# Editing a minibinder against a Streptomyces WXG100 protein

The binder covers a long, largely helical surface of a WXG100 family type VII secretion target from Streptomyces. Leucines and aromatic side chains line this surface, with charged residues along its edges and a tryptophan-bearing loop at one end.

Target sequence: MAGDGMKGADTSQLRTLSKTFGHQHTNLHELITALNNATKTSPSYWKGPRADRFRDDWEELRPTLSKFVDSLERARKETNSAAEANDQING

Starting binder, 92 residues: MEEEEELTEEEREKLEKLAMILFILGRYGKEFYKKLDEEGKKPSKEDIAQMVSLIPYIKDVPTGKVTKEEIEEMAEEGLDFIKKFAKILKKA

Backbone model:
């Protein structure tokens, strides 16, 4: 609010945040994909009521995690756009 | 067949990998939940970025040979943390 003479630092922080969202979107997407694949193949080697309950719970949970991963990509775009809009050639 | 025989060595490695991935993701969810609890609100974009930056450093997963039951307990514990994380995401 007061003392906004350092806008360049704020824009740089937004760009850094955008890069963080993008990098972590990729990492989390890969983790969730690996877990889903491992879970889908697990019936061949992991059987019983504990295993069945785990697989059911994962299927219930998976869409929520996928939406979160998508929100990281949107956050990347939004913070990048905010940095571009905020940047008035202050460098 | 292998139904009563718990696991071959190869099958054990697959289950351990599944548990390891789940443990990593569970620790991510635990740290995210802890951050939200401290602030008592929806996560900001900055909060989310801070939490996900921990993923590369969540590599202190228990390794080594453990029983099938212990691997199952790790997987269930990890999933429990992820369930708590997902509840917070649904509220947000």
């Amino acid at each position: 609010m007061a003392g906004d003479g350092m806008k360049g630092a704020d824009t740089s922080q937004l760009r850094t945040l955008s890069k963080t969202f993008g990098h972590q979107h990729t990492n989390l997407h890969e983790l969730i994909t690996a877990l889903n694949n491992a879970t889908k193949t697990s019936p061949s080697y992991w059987k019983g009521p504990r295993a069945d309950r785990f697989r059911d719970d994962w299927e219930e949970l998976r869409p929520t995690l996928s939406k979160f991963v998508d929100s990281l990509e949107r956050a990347r775009k939004e913070t990048n756009s905010a940095a571009e809009a905020n940047d008035q050639i202050n460098g | 067949m292998e139904e009563e025989e718990e696991l071959t060595e190869e099958e054990r490695e697959k289950l351990e990998k599944l548990a390891m991935i789940l443990f990593i993701l569970g620790r991510y969810g635990k740290e995210f939940y802890k951050k939200l609890d401290e602030e008592g609100k929806k996560p900001s974009k900055e909060d989310i970025a801070q939490m996900v930056s921990l993923i590369p450093y969540i590599k202190d997963v228990p390794t080594g040979k453990v029983t099938k039951e212990e691997i199952e307990e790790m997987a269930e514990e990890g999933l429990d943390f992820i369930k708590k994380f997902a509840k917070i995401l649904k509220k947000a």

Nothing here has been measured: every structure and every effect is a prediction. Each variant is compared with its parent, the best design so far. Residues belong to the binder unless marked as the target's.

## 1. K14A/V66L

With K14A/V66L, the binder likely ranks below the parent. Lys14, in helix 2, rests against target Tyr45, while the loop residue Val66 has no regular partner. The variant cannot be placed reliably on the target. Alanine may leave the tyrosine ring less covered, but the effects of the two edits cannot be separated.

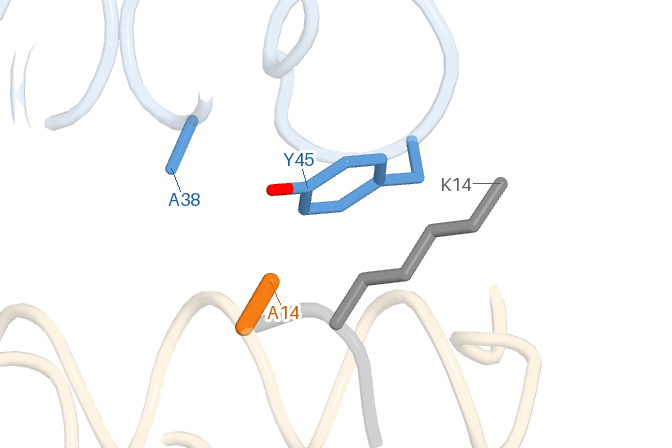
K14A laid onto the parent's pose near target Ala38 and Tyr45, with the old side chain gray, the new one orange and target residues blue. Each close-up shows one of several predicted models, with close polar atoms joined by dashes; the discussion ignores those that don't recur across predictions.

## 2. E73F

E73F is predicted to weaken binding. Glu73, in helix 4, only grazes target Arg50, and with phenylalanine the binding arrangement becomes uncertain. Removing negative charge near an arginine could be costly, although so faint a contact explains little.

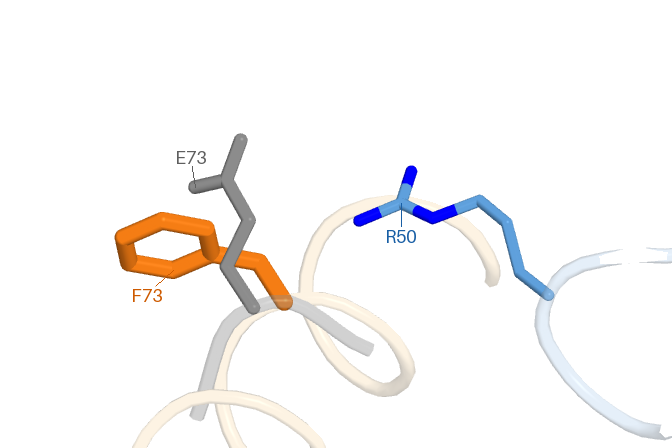
E73F beside target Arg50.

## 3. L25I

There is reason to expect that L25I makes binding weaker. Leu25, in helix 2, lightly brushes target Leu28, Ile32 and Leu35. The variant has no dependable placement. Isoleucine is similarly hydrophobic but branches closer to the backbone, so shape may matter here.

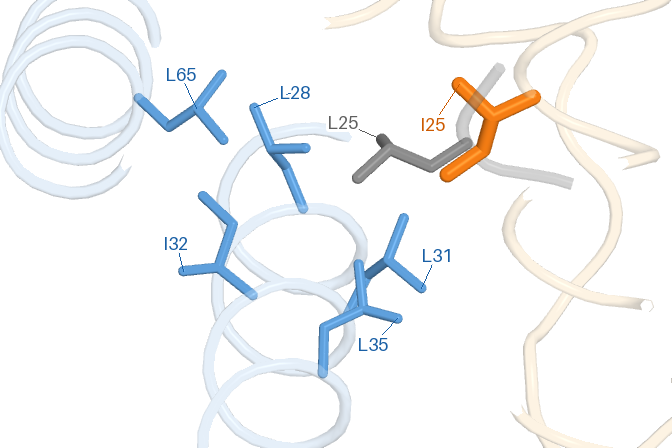
L25I with target Leu28, Leu31, Ile32, Leu35 and Leu65.

## 4. I55Y/K83M

Swap in I55Y/K83M and the design is predicted to be a weaker binder. Ile55, in a loop, sits against target Leu31. Lys83, in helix 4, lies along target Asp57 and Leu61 and forms a salt bridge with the aspartate. The variant's position is unresolved. Methionine cannot keep that bridge and tyrosine needs extra room, so either edit could be responsible.

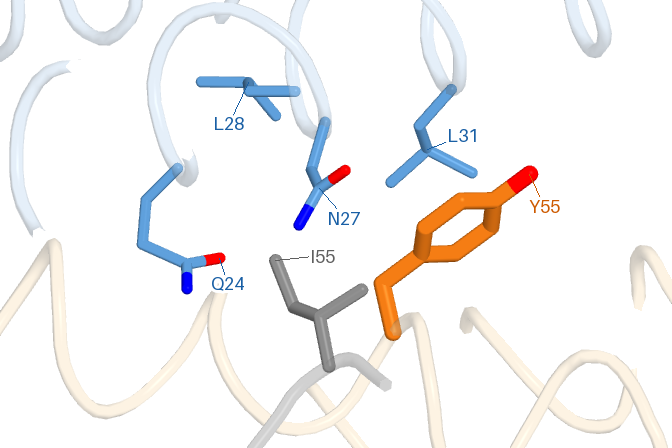
I55Y with target Gln24, Asn27, Leu28 and Leu31.

## 5. E76D/F85H

The E76D/F85H variant is expected to bind less tightly than the parent. In helix 4, Glu76 forms a salt bridge with target Arg50, and Phe85 meets target Phe68. No trustworthy arrangement emerges for the variant. Aspartate keeps the charge with less reach, while the more polar histidine may be a poorer partner for a phenyl ring.

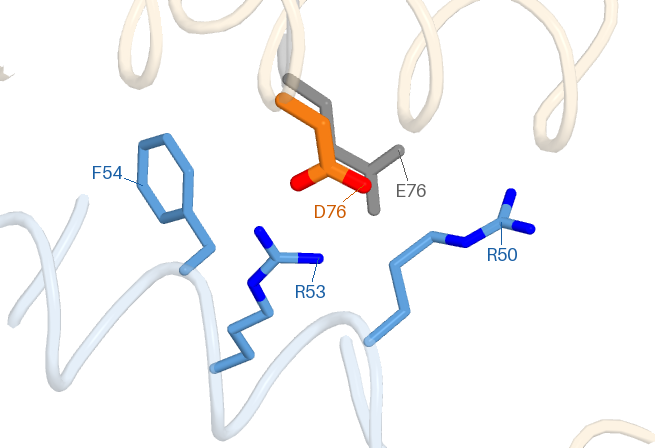
E76D with target Arg50, Arg53 and Phe54.

## 6. I82L/L89I

Judged against the parent, I82L/L89I confers improved predicted binding. Both sites are in helix 4. Ile82 touches target Leu61 and Leu65, whereas Leu82 keeps only Leu61. Ile89 retains the old leucine's contact with target Phe68 and adds target Thr64.

Helix 3 adjusts too: Lys45 trades its salt bridge with target Glu78 for contact with target Phe68, and Val52 shifts from target Gln24 to Leu28. The new branching may seat the helices better, though neither edit can be credited alone. This variant becomes the parent.

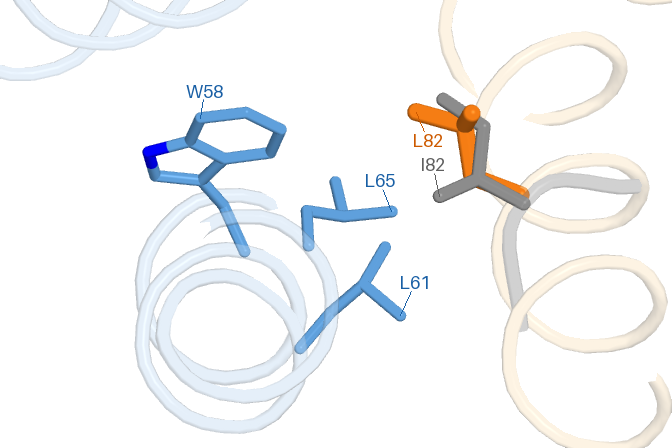
I82L with target Trp58, Leu61 and Leu65.

## 7. L82D/A86D

With L82D/A86D, the binder likely ranks far below the parent. Leu82 lies against target Leu61, and Ala86, a turn further along, against target Thr64. The variant has no reliable placement. Burying carboxylates strips away their water, a probable penalty on this largely nonpolar stretch.

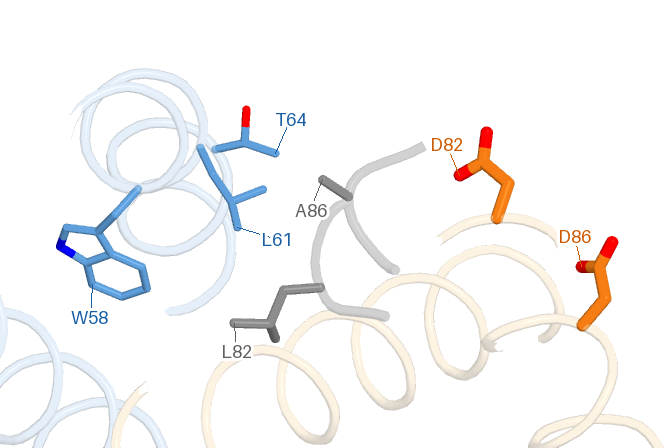
L82D/A86D laid onto the parent's pose, with target Trp58, Leu61 and Thr64.

## 8. L15R

L15R is predicted to strengthen binding greatly. Leu15, in helix 2, touches target Tyr45 and Trp46, while arginine here contacts only Tyr45. The gains appear in helix 4: Lys68 hydrogen-bonds to the backbone of target Lys47, and Ile71 and Ala75 meet target Trp46, although Leu79 leaves target Trp58.

Arginine can lay its long chain against a ring while keeping its charge exposed, which may help the target's loop settle between the two helices. This variant is the new parent.

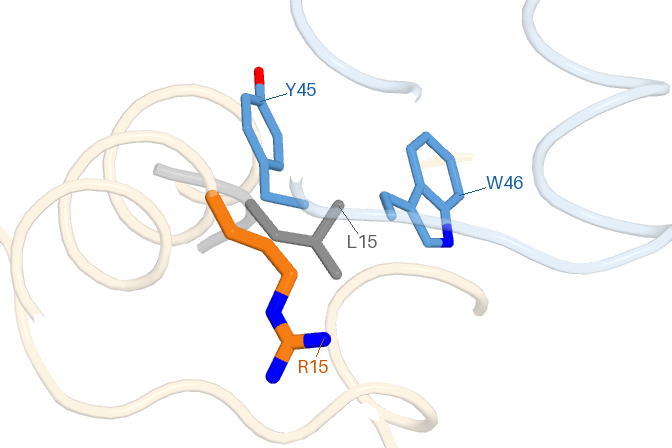
L15R with target Tyr45 and Trp46.

## 9. L82F

There is reason to expect that L82F makes binding much weaker. In the current parent, Leu82 sits against target Trp58. Phenylalanine keeps this contact and also reaches target Leu35 and Leu65, but Leu25 loses target Leu31. The rigid ring may crowd the core, so touching more residues need not mean fitting better.

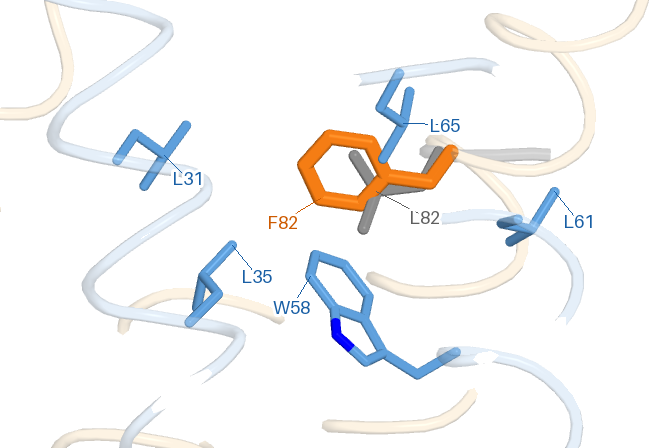
L82F with target Leu31, Leu35, Trp58, Leu61 and Leu65.

## 10. E76S

Swap in E76S and the design is expected to bind about as well as the parent. Serine gives up the salt bridge to target Arg50 and finds no lasting replacement. That bridge seems dispensable, perhaps because Glu72 also pairs with the arginine. The parent keeps Glu76.

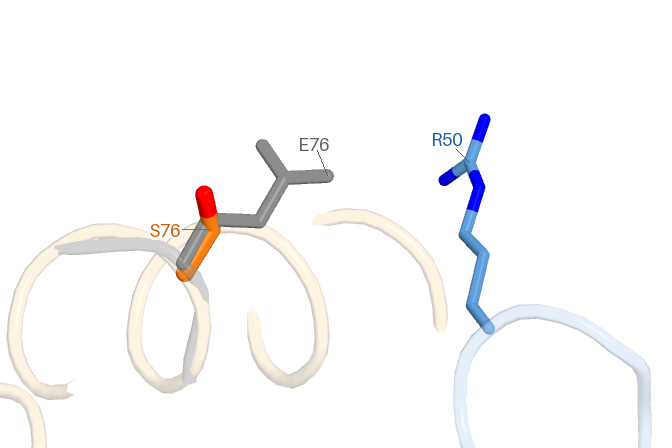
E76S beside target Arg50.

## 11. V52N/I71V

The V52N/I71V variant is predicted to bind far less tightly than the parent. Val52, in helix 3, contacts target Leu28, and Ile71 contacts target Trp46. The variant's placement is uncertain. Asparagine puts a polar amide where a leucine offers no hydrogen bond, while valine trims one carbon from position 71. This variant cannot separate their effects.

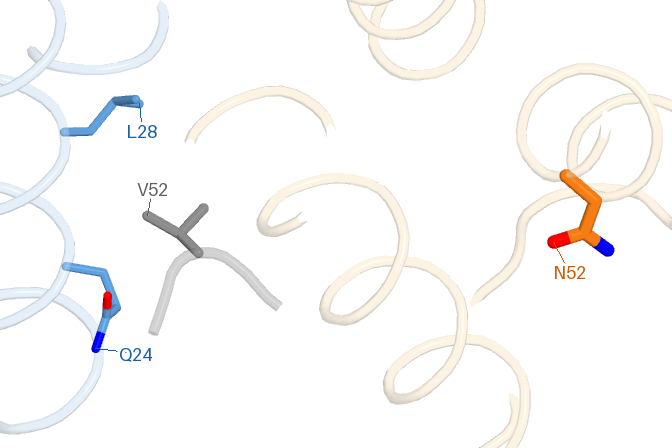
V52N laid onto the parent's pose, with target Gln24 and Leu28.

## 12. L25F/K68E

Judged against the parent, L25F/K68E confers greatly diminished predicted binding. Phe25 touches target Leu31, as Leu25 does in this parent. Glu68, however, loses the lysine's hydrogen bond to the backbone of target Lys47, as a carboxylate has no hydrogen to donate. Along helix 4, Ile71, Ala75 and Phe85 lose target Trp46, Phe54 and Phe68, respectively. The missing bond, the added bulk or both may unsettle that helix.

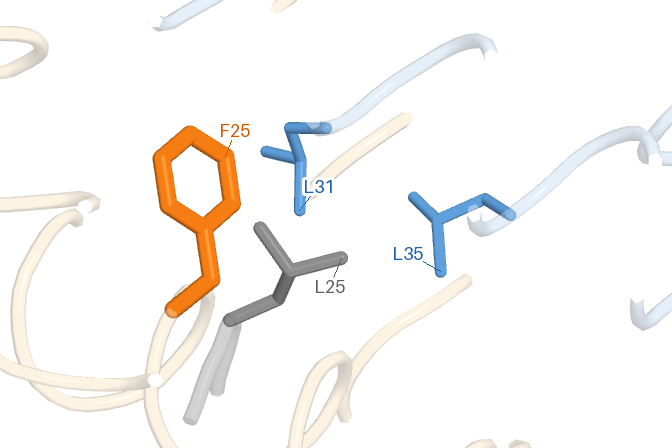
L25F with target Leu31 and Leu35.

## 13. E11Q/I71V

With E11Q/I71V, the binder likely ranks above the parent. Gln11, in helix 2, lies against target Tyr45 just as glutamate does, and Val71 only skims target Trp46. A neutral amide may suit the ring better, but the contacts do not explain the gain. Valine is evidently tolerated here, which points to V52N as the likelier problem in variant 11. Both edits enter the new parent.

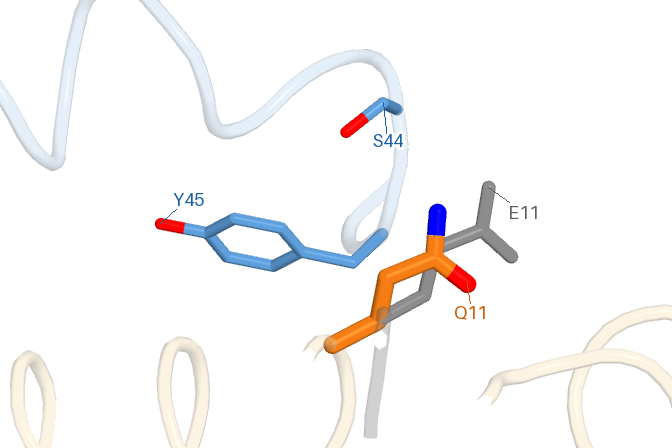
E11Q with target Ser44 and Tyr45.

## 14. S53K

S53K is predicted to weaken binding. Ser53, in helix 3, nestles against target Gln24 and Asn27, with a backbone hydrogen bond to Asn27. Lysine makes only a backbone hydrogen bond to Gln24. Nearby, Lys45 and Ala49 lose target Phe68 while Ile48 gains it, suggesting that the longer side chain nudges the helix.

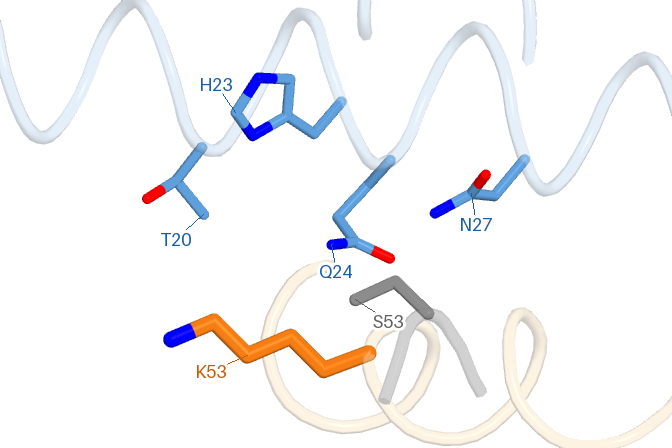
S53K with target Thr20, His23, Gln24 and Asn27.

## 15. R15A/E46P

There is reason to expect that R15A/E46P makes binding much weaker. In this parent, Arg15 touches target Tyr45 and Trp46 and hydrogen-bonds to the Tyr45 backbone. Alanine keeps only the contact with Tyr45. In helix 3, Glu46 grazes target Gln24, whereas proline meets target Phe21, and Ser53 loses its hold on target Gln24 and Asn27. Losing arginine fits the lesson of variant 8, but proline may also distort its helix.

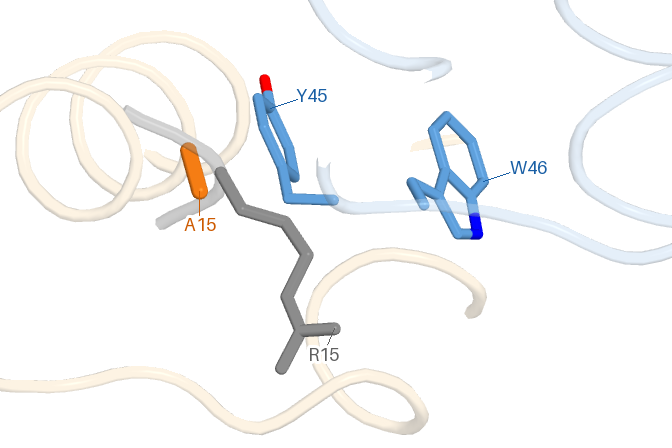
R15A with target Tyr45 and Trp46.

## 16. E3D/A86L

Swap in E3D/A86L and the design is predicted to be a far weaker binder. Position 3, in helix 1, stays clear of the target with either side chain. Ala86 touches only target Thr64, while leucine also presses on target Leu61, Leu65 and Phe68. The binder shifts: Leu25 loses target Leu31, and Lys45 and Ala49 leave target Phe68. Crowding at position 86 is the likelier cause.

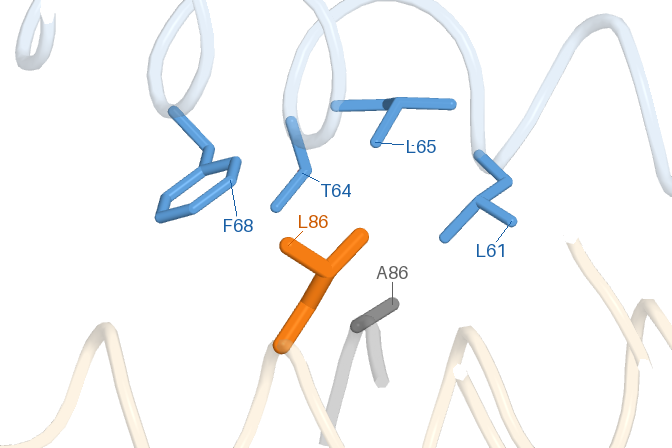
A86L with target Leu61, Thr64, Leu65 and Phe68.

## 17. E76D/I89Y

The E76D/I89Y variant is expected to bind far less tightly than the parent. Asp76 preserves the salt bridge to target Arg50. Tyr89 keeps isoleucine's contacts with target Thr64 and Phe68 and adds target Lys67. No lost contact explains the drop. Since position 76 tolerates serine, suspicion falls on the bulky tyrosine, though aspartate is never tested alone.

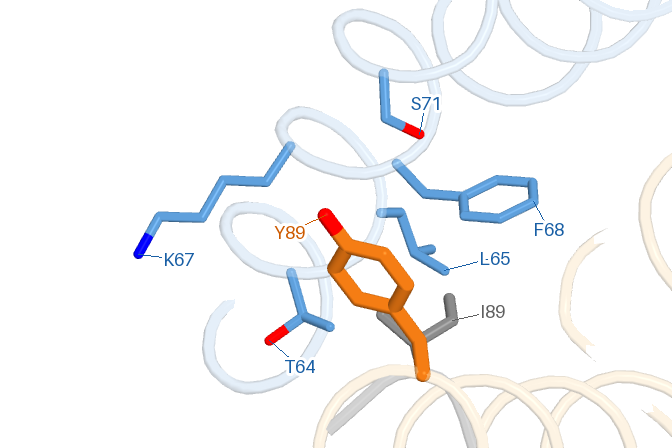
I89Y with target Thr64, Leu65, Lys67, Phe68 and Ser71.

## What this target wants from a binder

The best design is variant 13, which carries E11Q/L15R/I71V/I82L/L89I. It is predicted to bind far better than the starting design, and its interface is modelled with confidence.

Final binder: MEEEEELTEEQREKREKLAMILFILGRYGKEFYKKLDEEGKKPSKEDIAQMVSLIPYIKDVPTGKVTKEEVEEMAEEGLDFLKKFAKIIKKA

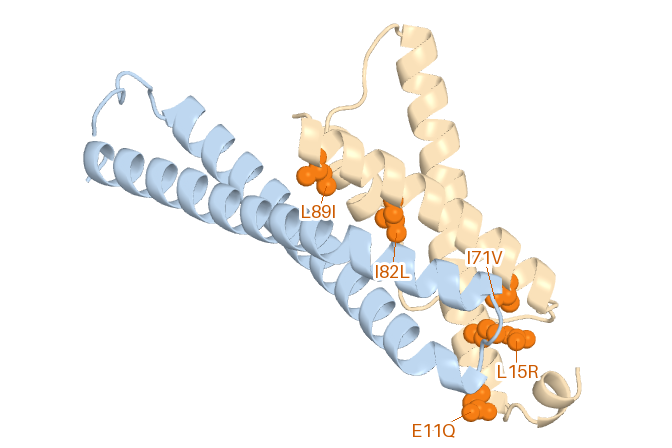
The final complex, with the target pale blue, the binder pale orange and side chains that differ from the start as orange spheres.

Around target Tyr45, Trp46 and Lys47, the predictions favor long polar side chains that can cover rings or donate hydrogen bonds to the backbone. Arg15 has the clearest support, accompanied by Gln11, Lys14 and Lys68.

Across the hydrophobic core, they favor moderate aliphatic side chains: Leu25 against target Leu31, Val52 against target Leu28, Leu82 against target Trp58 and Ile89 against target Phe68, which Phe85 also meets. Small residues appear to suit the close approaches, with Ser53 at target Gln24 and Asn27, and Ala86 at target Thr64.

At the edges, the best model keeps salt bridges from Glu72 to target Arg50 and from Lys83 to target Asp57, while the one from Glu76 appears optional. The predictions argue against polar or charged groups in the core and against extra bulk at positions 82, 86 and 89. Only position 82 has a single edit behind that warning, and the rest is inferred from paired edits.